# Shaping a minibinder against an Lcl C-terminal domain

The starting design is an 80-residue helical minibinder that rests its second and third helices against the target, an Lcl C-terminal domain-containing protein from Alphaproteobacteria. The sequence used here may be just one domain of that protein.

Target: MIRTRSSNIFRIIFLSFLLIFYSFYANSSDYISRGYYVIDLKNKIEWLKCPVGMVWQKNECEGKALKLELIQVKEAIKVANEQLGGPWRLPTRLELESLICRECINVKINTKIFPHTPAEPFWSGEKNIWQPRYNWIVNFFNGNTFGRFPDYKPNYARLVRDRN

Starting binder: MLTLSERLKELREKIEEFAKKNGGPGSDDTAEVLLRLADRIEDLADDSDDDEELQEKADRLAAFLDWIKRFVSSSSDDDD

Predicted starting complex, target first:
């Protein structure tokens, strides 16, 4: 014969355990931090945590993000490939757009994942097919994308590589 | 502060020092690109030291070199 008091305690303990499991799953992220880089599970790519211009040191992005012309971004990629193993590249427009957090305040990106991201335009590697001197950018001030940014003007950059 | 001519001279010296210290195909190629960018800024200035936009461009190029140097140094460092 099961006692009513024992049955209620067992149900409370069991329900509490289920809530702990549910909380654990609900806190799962699409991103996995690995020191200087972040694994993006949804896109199957890896992002540098720091914008170009900063360096990952002491579990932080140190320094100041830099605005770069696309020719300078090509040199940044060479350096990243040599130092970190590659191939690093600029993100596609869609990959970069996937970082937009429209509900985020101050800068339209999750700054817990991508600290010190300027609320300004970032380069994608996607050229405008109608006007090849222009590239697509994503502006993390407002989350908007723009396809006519001249390649000789400077913008911020974040590098990615494909997961293998 | 420094004039554009002084900024570009200092920048070229730093680029050449970087290439000398870190010699190799990758570093030499990067140094060559940076020197060409400095030359382009000087050509656009056409003997003027007063162009604020070109001074900012030179400063960004210098900051880019400083980032490259820090990045190379940090990736070889293992908590020492």
């Amino acid at each position: 014969m099961i006692r009513t008091r024992s049955s209620n305690i067992f149900r409370i303990i069991f329900l509490s355990f289920l809530l702990i499991f549910y909380s654990f799953y609900a806190n799962s992220s699409d991103y996995i931090s690995r020191g200087y880089y972040v694994i993006d599970l949804k896109n199957k790519i890896e992002w540098l945590k720091c914008p170009v211009g900063m360096v990952w040191q002491k579990n932080e992005c140190e320094g100041k993000a830099l605005k770069l012309e696309l020719i300078q971004v090509k040199e940044a990629i060479k350096v990243a490939n040599e130092q970190l193993g590659g191939p690093w590249r600029l993100p596609t427009r869609l990959e970069l757009e996937s970082l937009i957090c429209r509900e985020c305040i101050n800068v339209k990106i999750n700054t817990k994942i991508f600290p010190h991201t300027p609320a300004e335009p970032f380069w994608s590697g996607e050229k405008n097919i109608w006007q090849p001197r222009y590239n697509w950018i994503v502006n993390f001030f407002n989350g908007n994308t723009f396809g006519r940014f001249p390649d000789y003007k400077p913008n911020y950059a974040r590098l990615v590589r494909d997961r293998n | 502060m420094l004039t554009l001519s002084e900024r570009l001279k200092e920048l070229r010296e730093k680029i050449e020092e970087f290439a000398k210290k870190n010699g190799g195909p990758g570093s030499d190629d990067t140094a060559e690109v940076l020197l060409r960018l400095a030359d382009r800024i000087e050509d656009l200035a056409d003997d003027s030291d007063d162009d604020e936009e070109l001074q900012e461009k030179a400063d960004r190029l210098a900051a880019f070199l400083d980032w490259i140097k820090r990045f190379v140094s940090s990736s070889s460092d293992d908590d020492d």

The binder's third helix supplies most of the interface, laying F64, W67, I68 and F71 across a largely hydrophobic surface formed by a target helix, a strand and nearby loops. Its second helix meets the same target helix through T30, V33 and L37.

All structures and effects on binding here are computed, not measured, with each verdict reflecting how a structure prediction model rates the interface. Edits are always to the binder and are made on the best design so far, called the reference. Target residues are labelled as such.

## 1. F64I

F64 nestles among target L66, L68, Q72, E75 and A76. Can isoleucine stand in for the ring?

Result: The design is predicted to bind far worse. I64 loses target L66 and E75, the binder shifts, and W67 and F71 give up some of their own contacts. A smaller, branched side chain probably cannot fill the space that seats the helix.

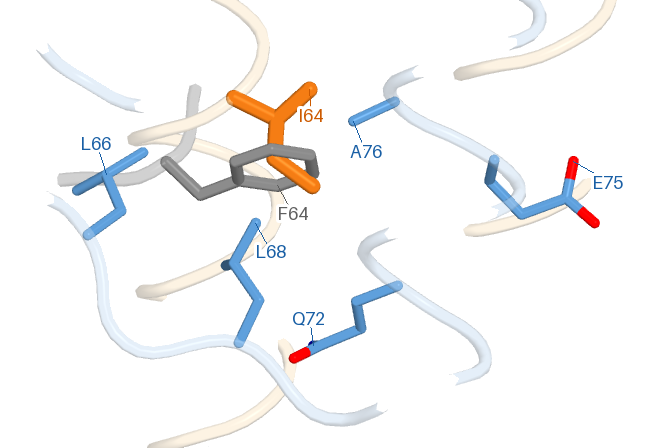
F64I beside target L66, L68, Q72, E75 and A76, with the old side chain in gray, the new one in orange and target residues in blue. Each close-up shows one of several predicted models, with close polar atoms joined by dashes; a bond that most other predictions lack is treated as absent in the text.

## 2. K57T + F64M + F71R + V72L

K57 forms a salt bridge with target E69, and F64 lies against target L68 and its neighbours. F71 touches target V55, V79, A80, Q83 and L84, while V72 meets target Q83. What happens when all four change?

Result: The design comes out far behind in the prediction, with no reliable placement on the target. Losing both phenylalanines and bringing a charge to a hydrophobic patch are plausible causes, though the edits cannot be separated.

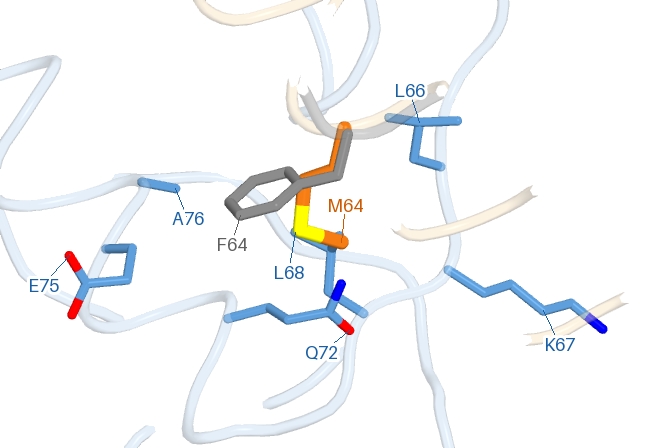
F64M, with the variant laid onto the reference pose, near target L66, L68, Q72, E75 and A76.

## 3. S76R

S76, late in the third helix, has no lasting contact with the target. Does a long, positive side chain make a difference?

Result: Predicted binding is essentially unchanged, and the edit is not kept. Arginine finds no steady partner either, which suggests the position lies outside the interface.

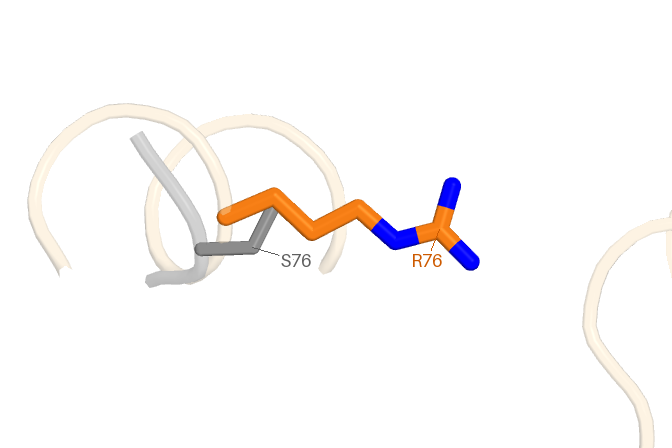
S76R, with no target residue close enough to be drawn.

## 4. I68A

I68 leans on target V79. How does trimming it to a methyl group play out?

Result: The modelled interface deteriorates sharply. A68 falls short of the target, F64 loses target L66 and F71 loses target A80, although the second helix picks up contacts. Isoleucine seems to act as a hydrophobic filler that supports the rings on either side.

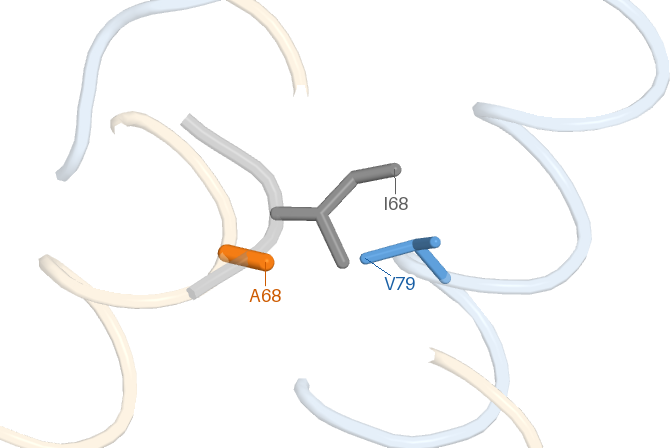
I68A next to target V79.

## 5. D29P + L61R + F64I + F71P

D29 only grazes target K78, as L61 does target Q72, whereas F64 and F71 sit well into the hydrophobic surface. How does the binder take these replacements?

Result: Predicted binding is greatly reduced, and no trustworthy pose emerges. F64I is already costly alone. Prolines lack the backbone NH that helical hydrogen bonding needs, so they may also disturb both helices.

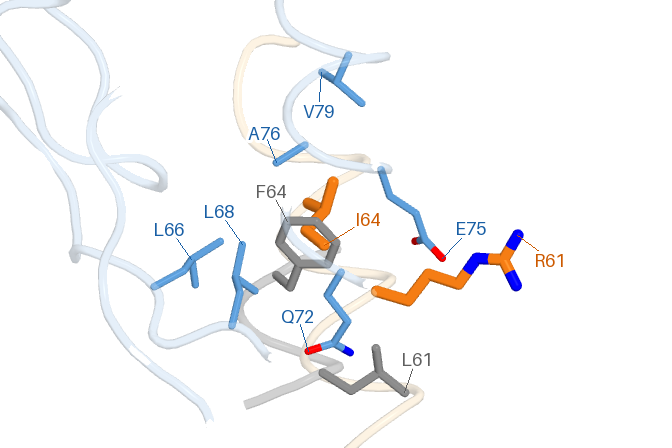
F64I and L61R near target L66, L68, Q72, E75, A76 and V79.

## 6. L37M + D66N + R70T + S74A

L37 touches target I71, R70 lies along target V55, and S74 meets target Q57. D66 has no steady partner. What do edits around the rim of the interface do?

Result: This is a much poorer predicted binder. T70 and A74 keep their neighbours, but M37 makes no lasting contact and F71 loses target V79. Looser packing may be responsible, though no single edit can be blamed.

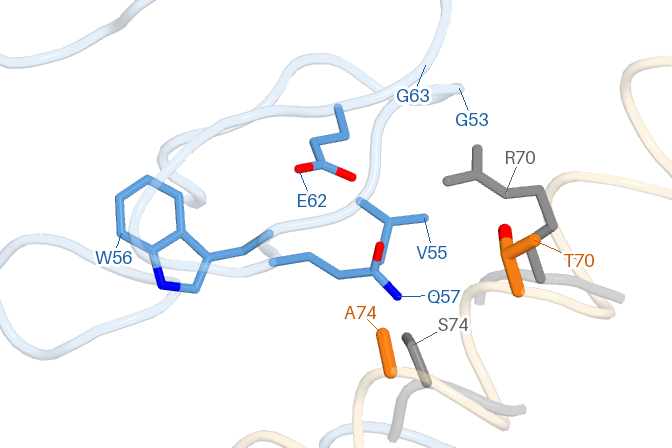
R70T and S74A near target G53, V55, W56 and Q57.

## 7. V33A + F64V + I68L + R70E

V33 touches target I71 and E75, F64 spans target L66 to A76, I68 meets target V79, and R70 meets target V55. Can the interface take reshaped hydrophobic residues and a charge reversal?

Result: The design falls far behind in the prediction and cannot be placed with confidence. Given the outcome of F64I, the still smaller valine is a likely contributor.

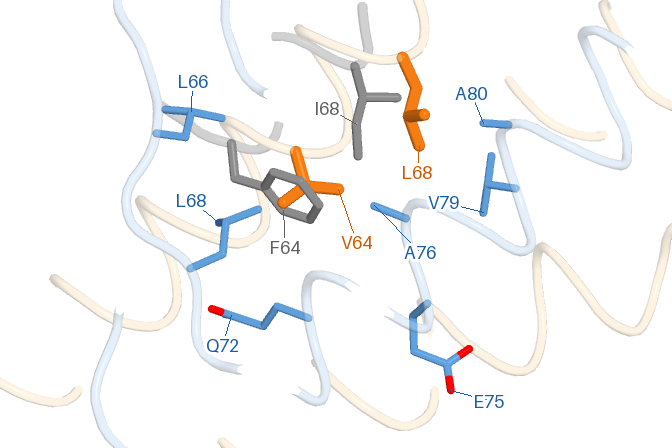
F64V and I68L among target L66, L68, Q72, E75, A76 and V79.

## 8. A63W

A63 just brushes target L66. What does a large aromatic ring do here?

Result: The design is predicted to bind much worse. W63 does settle against target L66, but F64 loses that contact and R70 loses target V55, even as R60 gains a salt bridge to target E69. The rigid indole appears to compete with packing already in place.

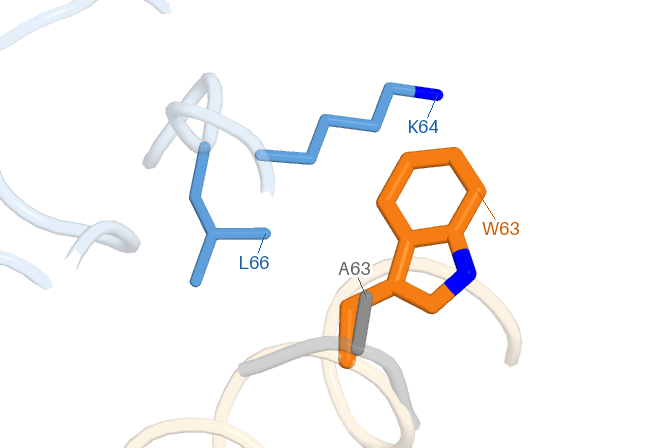
A63W beside target K64 and L66.

## 9. V33D

V33, on the second helix, rests against target I71 and E75. How does a negative charge fare in its place?

Result: The modelled interface improves, and this design becomes the reference. D33 forms a salt bridge with target K78, and the binder's D29 now does too. D33 gives up target I71 and sits close to the like charge of target E75, but attraction to the lysine probably outweighs those costs.

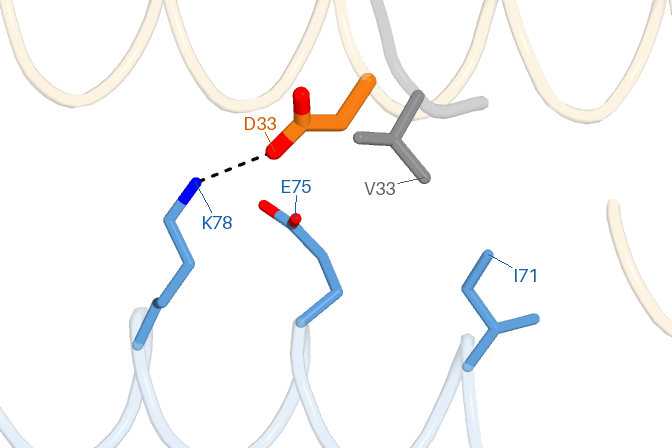
V33D with target I71, E75 and K78.

## 10. K57R + R70T + S74L + S75A

K57 pairs with target E69. In the new reference, R70 touches target V55 and hydrogen bonds to the backbone of target G53, while S74 and S75 meet target Q57 and Q83 respectively. Are these side chains interchangeable with others?

Result: Predicted binding drops steeply. The salt bridge and packing partners remain, but T70 lacks the backbone hydrogen bond. R70T also appears in design 6, which makes it a suspect without isolating it.

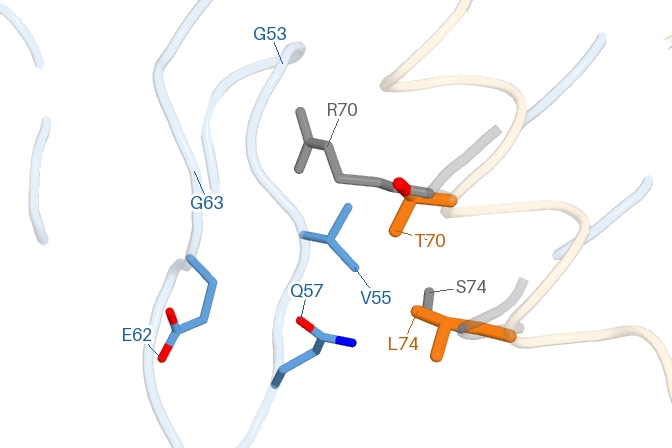
R70T and S74L near target G53, V55 and Q57.

## 11. D29S + L37M + S75A + D77A

D29 has a salt bridge to target K78, L37 touches target I71, and S75 touches target Q83. D77 has no steady contact. What comes of removing two acids and changing two packing residues?

Result: The design comes out ahead in the prediction and becomes the reference, carrying these edits forward with V33D. S29 hydrogen bonds to target K78, M37 reaches target I71 and Q72, and A75 keeps target Q83. T30 adds packing against target E75, while S74 loses its hold on target Q57.

A closer fit along the second helix may explain the gain, but the credit belongs to the group: L37M and S75A each also occur in a much poorer predicted binder.

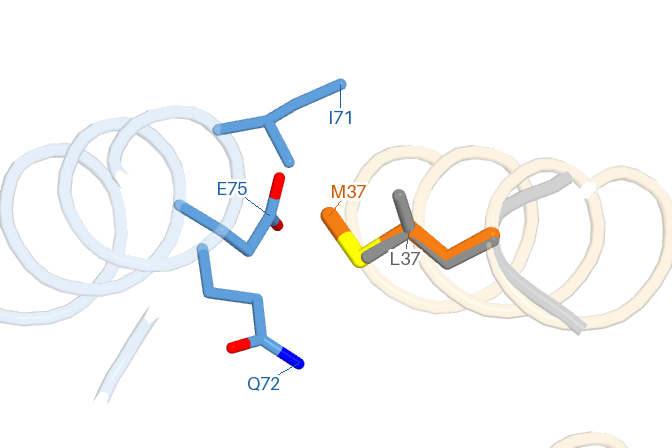
L37M beside target I71, Q72 and E75.

## 12. S29F + D33P + F71L + S74E

S29 and D33 both engage target K78, F71 fills the patch between target V55 and L84, and S74 skims the target strand from V55 to Q57. How does changing both helices turn out?

Result: The modelled interface deteriorates badly. Both links to target K78 vanish, T30 loses target E75, and L71 misses target V79 and A80. A hydrogen bond from E74 to target Q57 and a salt bridge from R36 to target E75 appear, but seemingly cannot compensate.

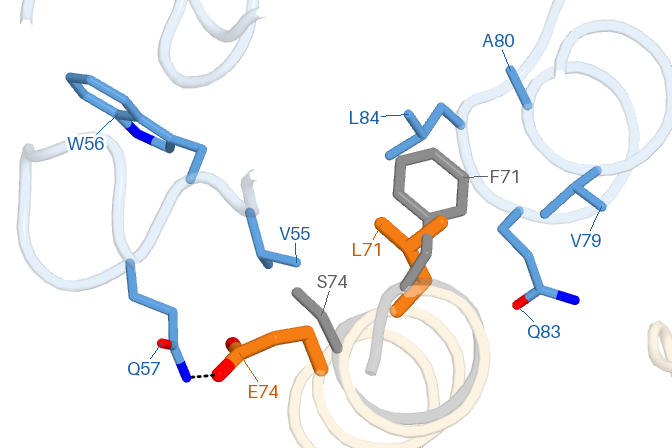
F71L and S74E near target V55, Q57, V79, A80, Q83 and L84.

## 13. F71K

The ring of F71 is surrounded by target V55, V79, A80, Q83 and L84. Can lysine's long chain take over?

Result: Predicted binding is far lower. K71 makes only glancing contact with target V55 and Q83, and nearby contacts rearrange. This mostly nonpolar patch probably suits a broad, uncharged ring much better than a thin chain with a charged tip.

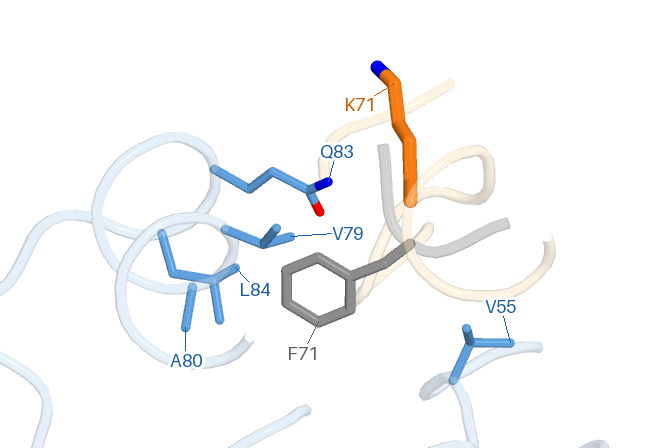
F71K among target V55, V79, A80, Q83 and L84.

## 14. M37I + L61I + R70G + V72A

M37 touches target I71 and Q72, and L61 grazes the latter. R70 holds target G53 and V55, and V72 meets target Q83. What do shorter or differently branched residues do?

Result: The design is a far poorer predicted binder. I37 loses steady contact, G70 loses the hydrogen bond and most of its packing, and F64 parts from target Q72. These losses may add up, and glycine could also loosen the helix.

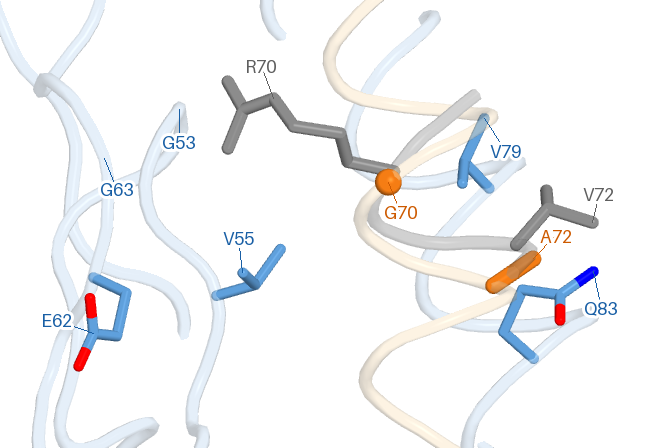
R70G and V72A near target G53, V55, V79 and Q83.

## 15. D51E

D51 sits in a binder loop with no steady target partner. Does a slightly longer acid matter?

Result: The design finishes about level in the prediction, so the reference stays. E51 also finds no partner, although A63 now rests on target L66. Keeping the same charge away from the interface probably changes little.

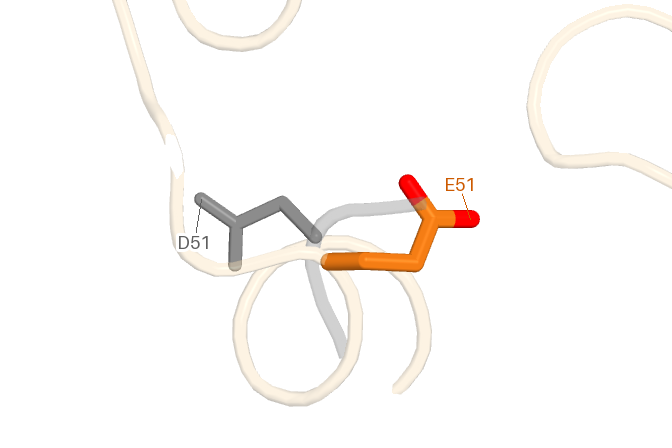
D51E, with no target residue near enough to show.

## 16. M37L + K57R + L61P + I68S

M37 lies against target I71 and Q72, K57 pairs with target E69, L61 brushes target Q72, and I68 covers target V79. What is the effect of changing them together?

Result: The design is predicted to bind far worse, and its position on the target is uncertain. Proline may distort the third helix, and serine removes hydrophobic bulk at position 68, much as alanine does in design 4.

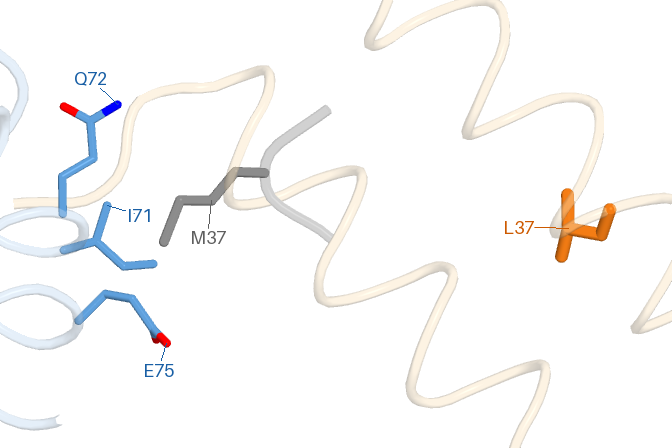
M37L, with the variant laid onto the reference pose, beside target I71, Q72 and E75.

## 17. A75H

A75 touches target Q83 near the end of the interface. How does a histidine ring sit there?

Result: Predicted binding holds roughly steady, and the edit is not carried forward. H75 contacts target L84 instead, apparently an even trade.

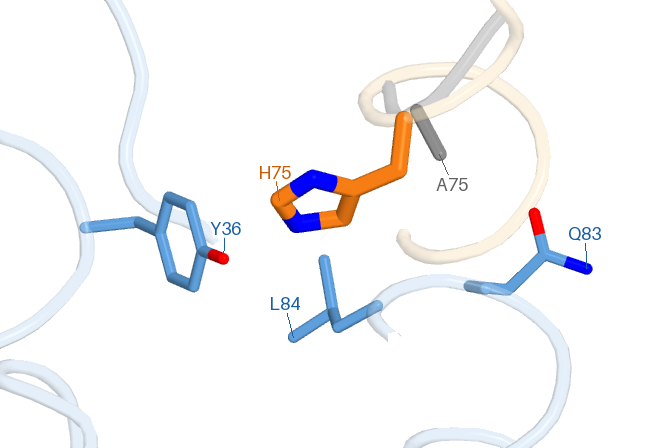
A75H near target Y36, Q83 and L84.

## 18. A63K

A63 still makes only light contact with target L66. What happens with lysine here?

Result: The modelled interface is about as good as before, and the reference stands. K63 lies against target L66 without displacing other contacts. Unlike tryptophan, a flexible lysine can presumably bend around the existing packing.

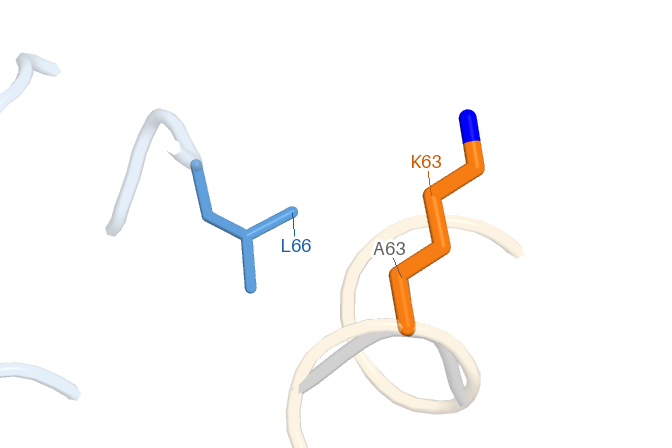
A63K next to target L66.

## The best design

Design 11 is the best overall, carrying D29S + V33D + L37M + S75A + D77A. It is predicted to bind far better than the start, and its interface is modelled with confidence.

Final binder: MLTLSERLKELREKIEEFAKKNGGPGSDSTAEDLLRMADRIEDLADDSDDDEELQEKADRLAAFLDWIKRFVSSASADDD

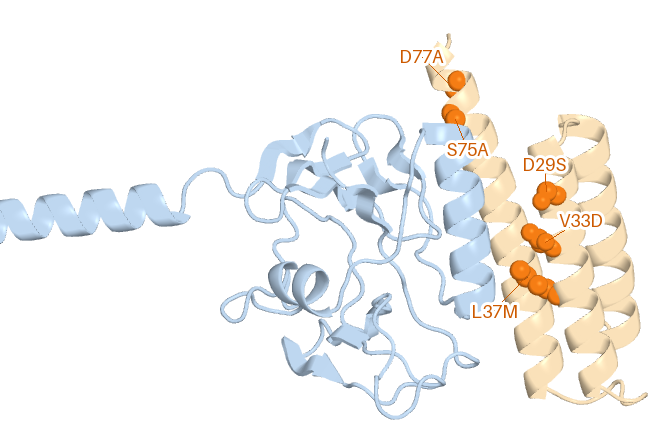
The final complex, with the target in pale blue, the binder in pale orange and side chains that differ from the start as orange spheres.

## What this target wants

The predictions favor a large hydrophobic ridge on the binder's third helix. Single edits make the clearest case for F64 against target L68 and A76, I68 over target V79, and F71 between target V55 and the end of the target helix. W67 is never edited, but looks central too, with broad packing and a hydrogen bond to the backbone of target M54.

Around that ridge, the predictions favor matched polar partners, above all an aspartate at binder position 33 facing target K78. The best design also has S29 bonding to that lysine, K57 pairing with target E69, R70 reaching the backbone of target G53, and a flexible M37 against target I71 and Q72. Support for those choices is less direct, since they only change in groups.

Binder positions 51, 75 and 76 tolerate the single edits tried, and position 63 accepts lysine. The predictions argue against shrinking positions 64 or 68, putting a positive charge at 71, or wedging a bulky ring in at 63. Proline in the contacting helices and replacements for R70 also look best avoided, as every design containing one is a much poorer predicted binder.